# Redesigning a minibinder for a histidine phosphatase family protein

The target was a histidine phosphatase family protein from Lentisphaerota bacterium.

Target sequence: MKTLILQRHAKAEKDGDDDLCRPLTPVGLSDAAAQGEALRQLDVYPELILHSNAMRARQTAEIMAVKLELSQGYTIEDAELYNCDSCTLISIIRNLPDDVDSVLIVAHNPAVEIVADTLSLSGLGHFRPSEAAVCTFDISEWRSISQRSCTDNKFIAKSE

Starting binder sequence: MSAAIIGIIRALLRLRRAARREPSEEDVREMRAMLAEITDPGFRRVLEQGIAEVEEKIRRRAQ

Every structure and binding effect described here was predicted by computation, and none was measured.

## M1K+I9F

M1K+I9F ranked far lower than the starting binder, which remained the working design. The binder's N-terminal M1 had rested against target I92 and L96, with a hydrogen bond from its backbone to target E80. I9, in the binder's first helix, had met target L48, I76 and P97. The variant could not be placed reliably on the target. A charge beside nonpolar residues or a bulky ring could each have been responsible, but the two arrived together.

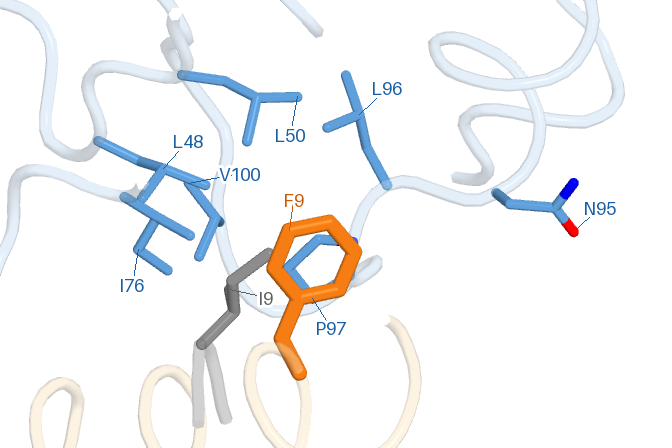
Binder I9F is shown with the old side chain in gray, the new one in orange, and target residues including L48, I76 and P97 in blue. Here and below, any dashes link polar atoms that lie close in one sampled model; the text goes by what most predictions agree on, which may be fewer bonds.

## R16I

The single replacement R16I ranked far lower and was dropped. From the first helix, binder R16 had lain along target E47 and Y74, hydrogen bonding to the backbone of E47 and making a backbone hydrogen bond to Y74. With isoleucine, no dependable binding arrangement emerged. A short, branched hydrocarbon probably made a poor substitute for arginine's reach and polar tip.

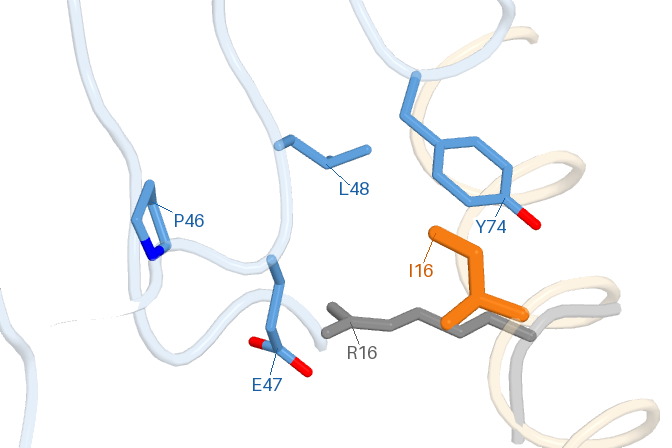
Binder R16I appears with target P46, E47, L48 and Y74.

## L12I+L15V

L12I+L15V, both in the first helix, ranked lower and was not kept. Binder L12 had contacted target Y74 and I76, with a backbone hydrogen bond to Y74. Isoleucine still touched Y74 but lost both I76 and the bond. Binder L15 had only grazed Y74, and valine made no lasting contact. A new salt bridge from binder R10 to target D99 did not make up the difference. Position 12 lost more and seemed the likelier cause, though it was not tested alone.

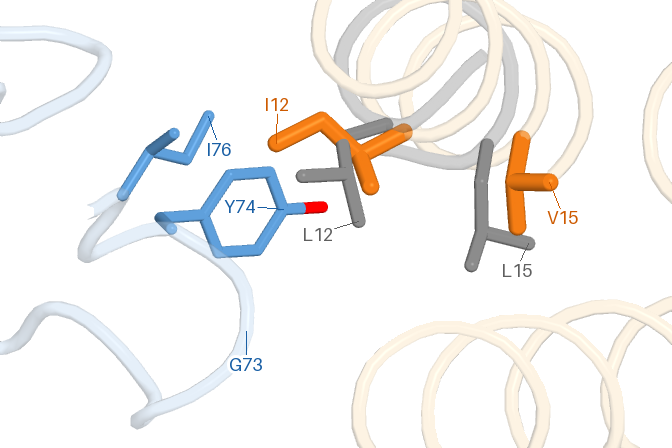
Binder L12I+L15V is drawn beside target G73, Y74 and I76.

## R10K+V46T

R10K+V46T ranked higher and became the working design. In the binder's first helix, K10 kept both arginine's positive charge and its contact with target P97. In the third helix, T46 only brushed target G73, which valine had met more fully. Binder M1 also picked up target N95. These small shifts did not clearly explain the gain, and neither replacement could be credited separately.

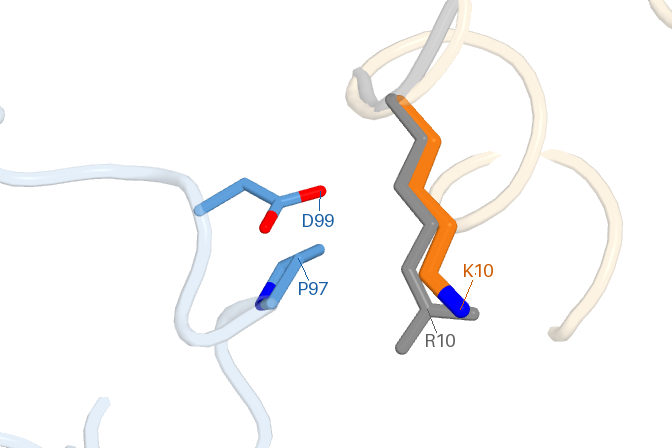
Binder R10K is shown with target P97 and D99.

## I8R

With I8R, the binder ranked far lower than the new working design, so I8 stayed. This first-helix isoleucine had made only glancing contact with target I76. Arginine found no consistent partner, and F43, in the binder's third helix, also lost its contact with I76. A long, charged side chain may have disturbed the nonpolar cluster around that target residue, costing more than the light original contact suggested.

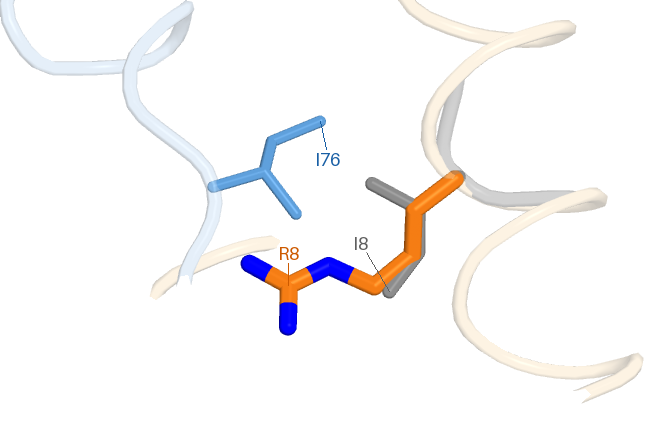
Binder I8R appears next to target I76.

## M1H

M1H ranked far lower and was discarded. In the working design, binder M1 lay against target I92, N95 and L96 while its backbone bonded to target E80. The histidine variant had no trustworthy placement, so its contacts could not be read. Methionine is flexible and nonpolar, and it plausibly followed this largely hydrophobic surface better than a rigid, polar ring could.

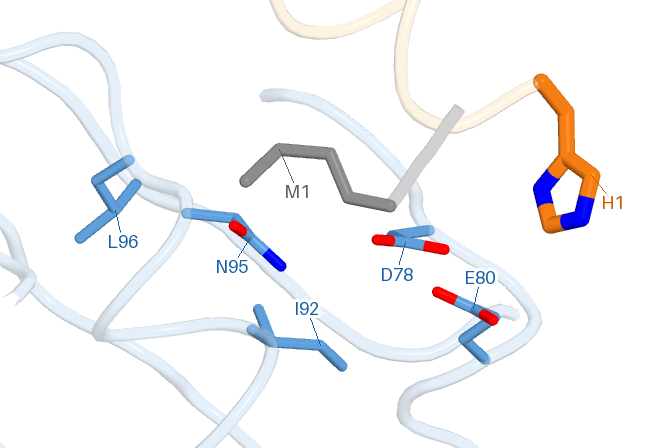
Binder M1H, laid onto the earlier design's pose, is shown with target E80, I92, N95 and L96.

## I9V

The I9V variant ranked far lower, leaving the working design unchanged. Binder I9 had been touching target I76 and P97, and with valine the prediction no longer settled on a convincing complex. The replacement removed just one carbon and kept the side chain nonpolar. That suggested hydrophobicity alone was insufficient here, and that the side chain also needed enough length to reach the target.

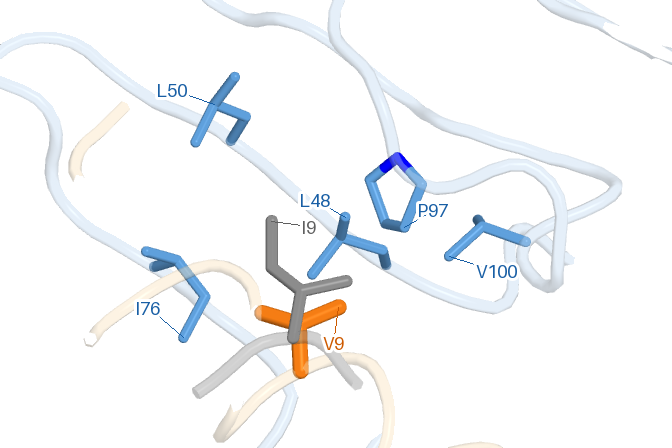
Binder I9V is drawn among target L48, L50, I76, P97 and V100.

## M1R+F43V

Together, M1R+F43V ranked far lower, and neither was carried forward. Arginine put a charge where binder M1 had met target I92, N95 and L96. Valine removed the third-helix ring with which binder F43 had reached target I76. The resulting binding geometry was too uncertain to interpret. Either replacement could have undermined a nonpolar contact, and their effects could not be separated.

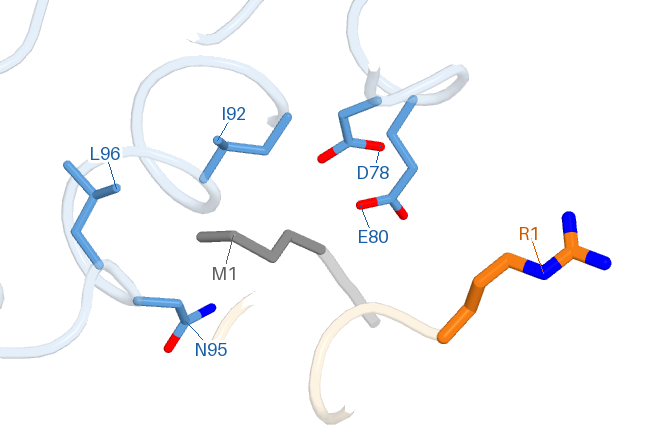
Binder M1R is overlaid on the earlier design's pose near target E80, I92, N95 and L96.

## M1N+R16I

M1N+R16I ranked far lower and was set aside. Asparagine offered a short, polar group in place of the methionine beside target I92, N95 and L96. Isoleucine replaced binder R16, which had leaned on target Y74 and made a backbone hydrogen bond to it. No reliable complex was predicted. Because R16I alone had done similar damage to the starting binder, this variant said little about asparagine itself.

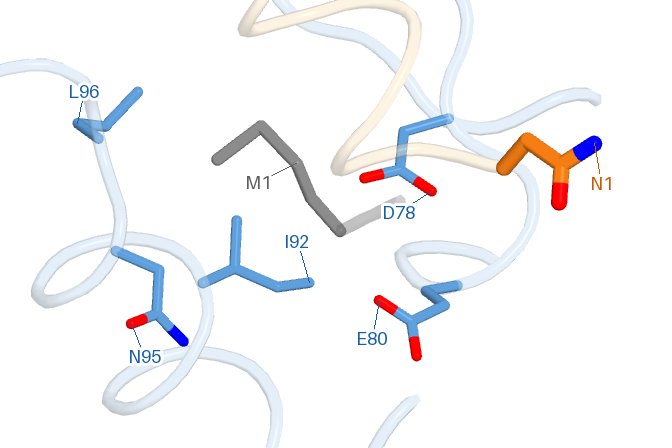
Binder M1N, superimposed on the earlier design's pose, appears with target E80, I92, N95 and L96.

## L13V

L13V ranked higher, and the working design took it on. In the first helix, binder L13 had touched target E47, D99 and V100. Valine kept only V100, while binder I8 gained firmer contact with target I76. The smaller side chain thus retained its nonpolar partner and withdrew from the acidic ones. Less bulk here may have let the helix sit more comfortably, even though the residue itself touched less of the target.

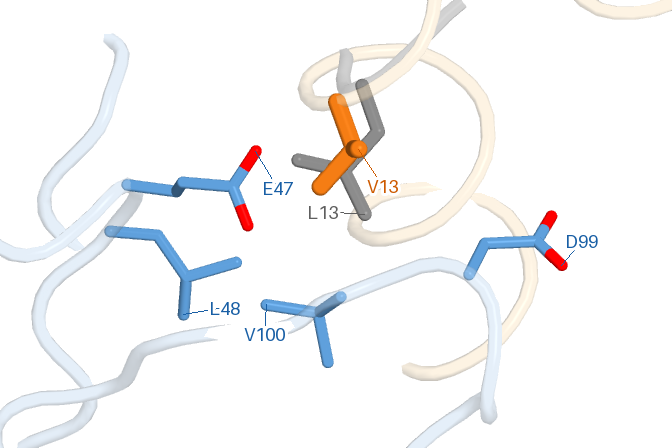
Binder L13V is shown with target E47, L48, D99 and V100.

## M1F

M1F ranked far lower, so methionine was retained. Phenylalanine kept target I92 and L96 and added L50, but lost N95 and the backbone hydrogen bond to E80. Along the helix, binder I5 left target D78, and binder I8 and L12 both left target I76, although binder K10 gained target D99. Accommodating the rigid ring probably shifted the helix away from contacts farther along.

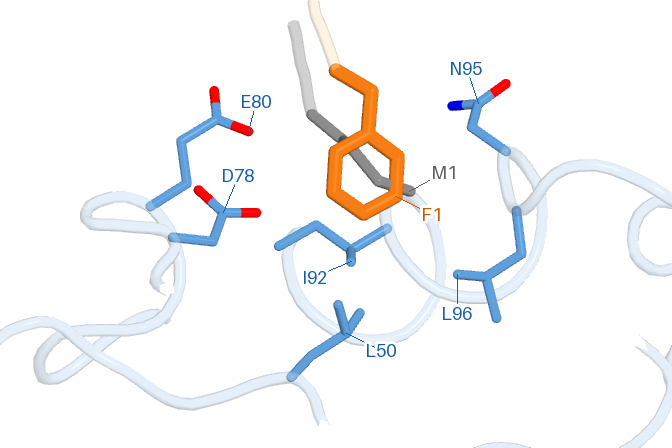
Binder M1F is drawn with target L50, D78, E80, I92, N95 and L96.

## L12V+R16V

The pair L12V+R16V ranked lower and was not adopted. Binder V12 still met target Y74 and I76, and V16 kept target E47 and Y74 while adding L70. Both positions, however, lost their backbone hydrogen bonds to Y74. Binder V13 and R17 gained contact with E47, and binder L15 with Y74, but binder M1 lost target L96 and binder F43 lost I76. The added contacts apparently did not offset the losses, though neither valine could be singled out.

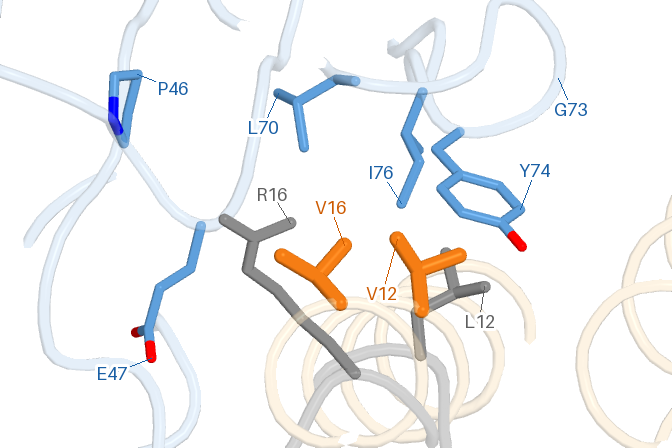
Binder L12V+R16V appears with target E47, L70, Y74 and I76.

## S24T

S24T ranked about level with the working design, which kept its serine. Binder position 24 lay in a loop, and neither residue made sustained contact with the target. Exchanging one small hydroxyl-bearing side chain for another away from the interface would be expected to matter little.

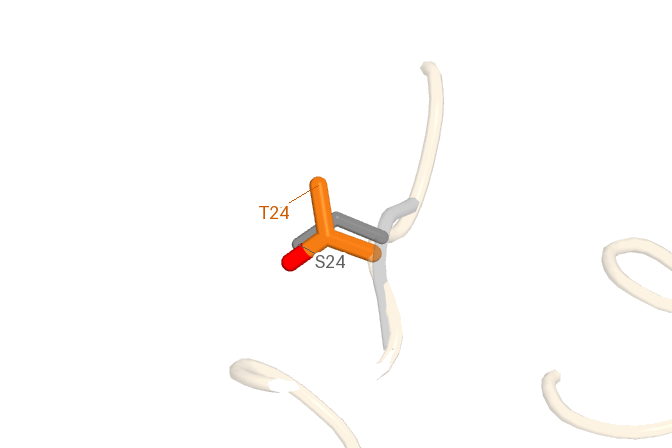
Binder S24T is shown with no target residue close enough to draw.

## K10E

Reversing a charge with K10E ranked lower, and lysine stayed. Both side chains touched target P97, so the direct contacts did not explain the drop. Electrostatics offered a possible reason: target D99 was nearby, and its negative charge would suit lysine or arginine at binder position 10 better than glutamate.

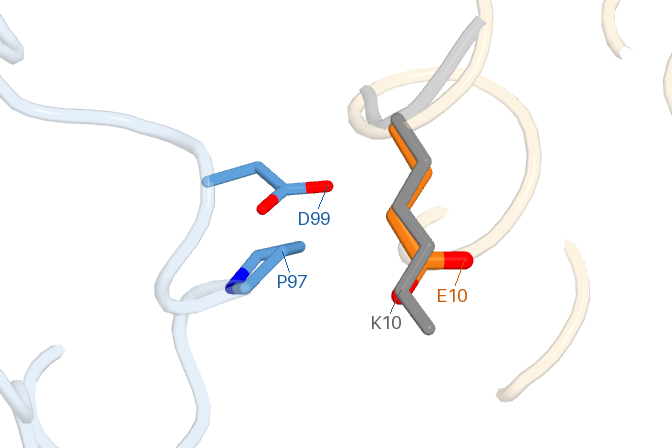
Binder K10E is drawn beside target P97 and D99.

## I9M

I9M ranked higher and joined the working design. Binder I9 had contacted target L48, I76 and P97. Methionine kept them all and extended to target L96 and V100. Binder L12 and V13 also gained target L48, and V13 reached target E47. A longer, unbranched side chain probably filled this hydrophobic patch more completely, with enough flexibility to let its neighbors settle against the target too.

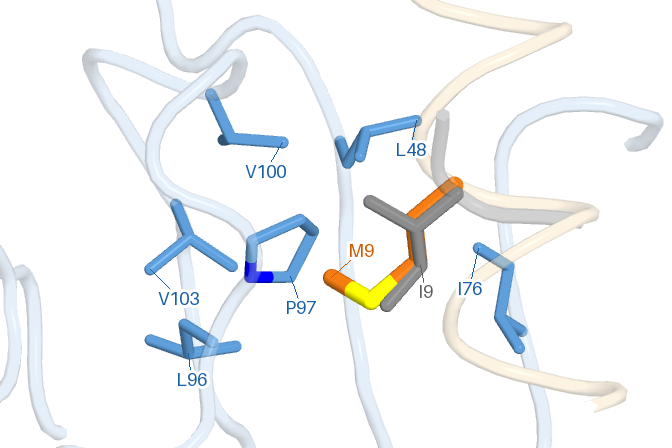
Binder I9M appears among target L48, I76, L96, P97, V100 and V103.

## I8R alongside M9 and V13

Tried in a binder that now carried M9 and V13, I8R ranked far lower and was rejected. Binder I8 had been resting against target I76, whereas arginine held no stable contact. In the third helix, binder F43 lost I76 and binder T46 lost target G73. F43 came away in both I8R variants, suggesting that position 8 helped determine how the third helix met the target.

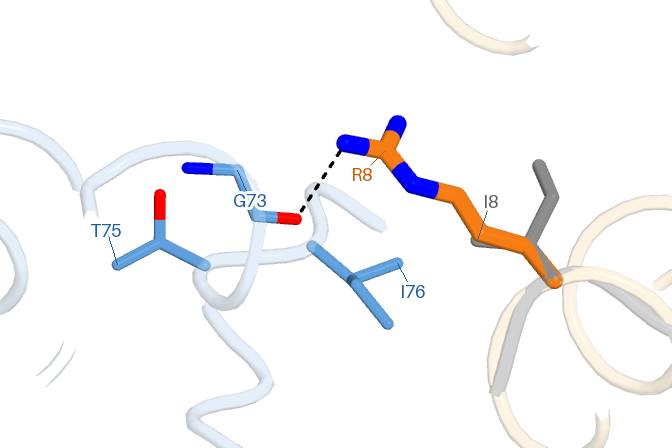
Binder I8R is shown with target G73, T75 and I76.

## T39Q

T39Q left the ranking essentially unchanged and was not carried forward. Neither threonine nor the longer glutamine engaged the target consistently from this binder loop. Both are polar, and the position probably tolerated either because it had no direct role at the interface.

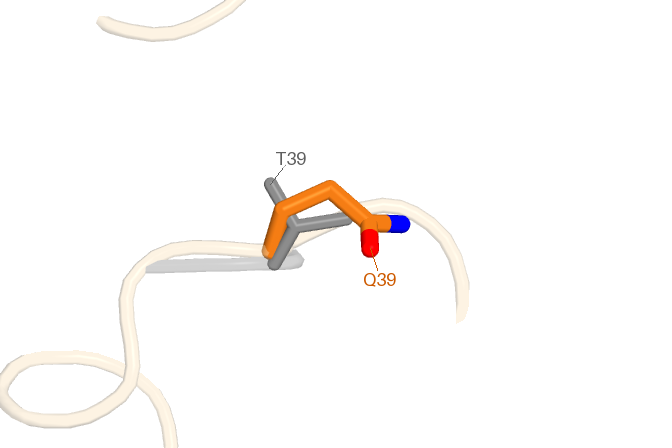
Binder T39Q appears without target residues, as none was near enough to draw.

## M9Y

The M9Y variant ranked far lower, and the working design kept M9. That methionine had fitted among target L48, I76, L96, P97 and V100, but with tyrosine the binder's placement became uncertain. A broad, rigid ring with a hydroxyl probably suited the patch poorly. The earlier variant containing I9F was consistent with this reading, although it also carried M1K.

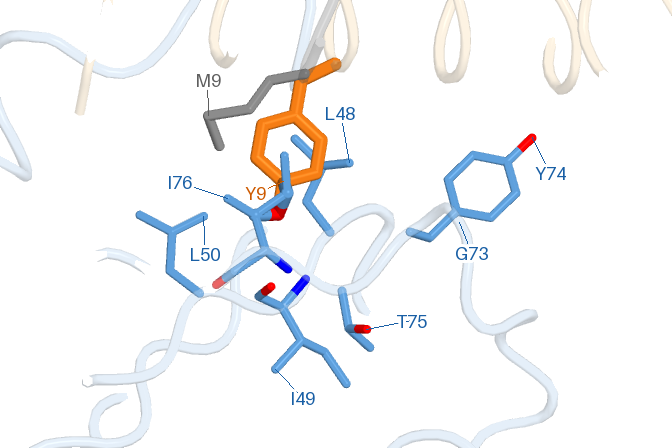
Binder M9Y is drawn with target residues including L48, L50, Y74 and I76.

## I9M+R10K+L13V+V46T

The best design overall carried I9M+R10K+L13V+V46T. It ranked far higher than the starting binder, and its interface was predicted with confidence.

Final binder sequence: MSAAIIGIMKALVRLRRAARREPSEEDVREMRAMLAEITDPGFRRTLEQGIAEVEEKIRRRAQ

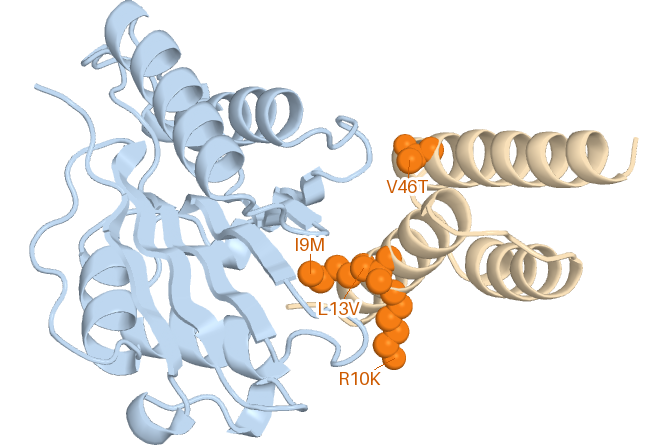
The whole final complex is shown with the target in pale blue, the binder in pale orange, and the side chains that differ from the start as orange spheres.

## What this target wants from a binder

The predictions favored a first helix that laid well-fitted nonpolar side chains across target L48, I76, L96, P97 and V100. Binder position 9 did best with methionine and tolerated isoleucine, while position 13 did better with valine than leucine. Binder I8, L12 and F43 gathered around target I76. At the N-terminus, binder M1 combined contact with target N95 and L96 with a backbone hydrogen bond to E80, and every variant that replaced it ranked far lower.

Around this core, the predictions favored keeping binder L12 and R16, with their backbone hydrogen bonds to target Y74, and placing positive charge near the target's acidic loops. Lysine outranked glutamate at binder position 10. In the final model, binder R14 formed a salt bridge with target D99, and binder R17 with target E47 and D101, though neither arginine was varied. Binder T46 touched target G73, but its own contribution was never isolated.

The predictions argued against arginine at binder position 8, a shorter or aromatic side chain at 9, and isoleucine at 16. Isoleucine or valine at 12 and valine at 43 also looked unfavorable, but were seen only in paired replacements. Polar exchanges at loop positions 24 and 39 made little difference.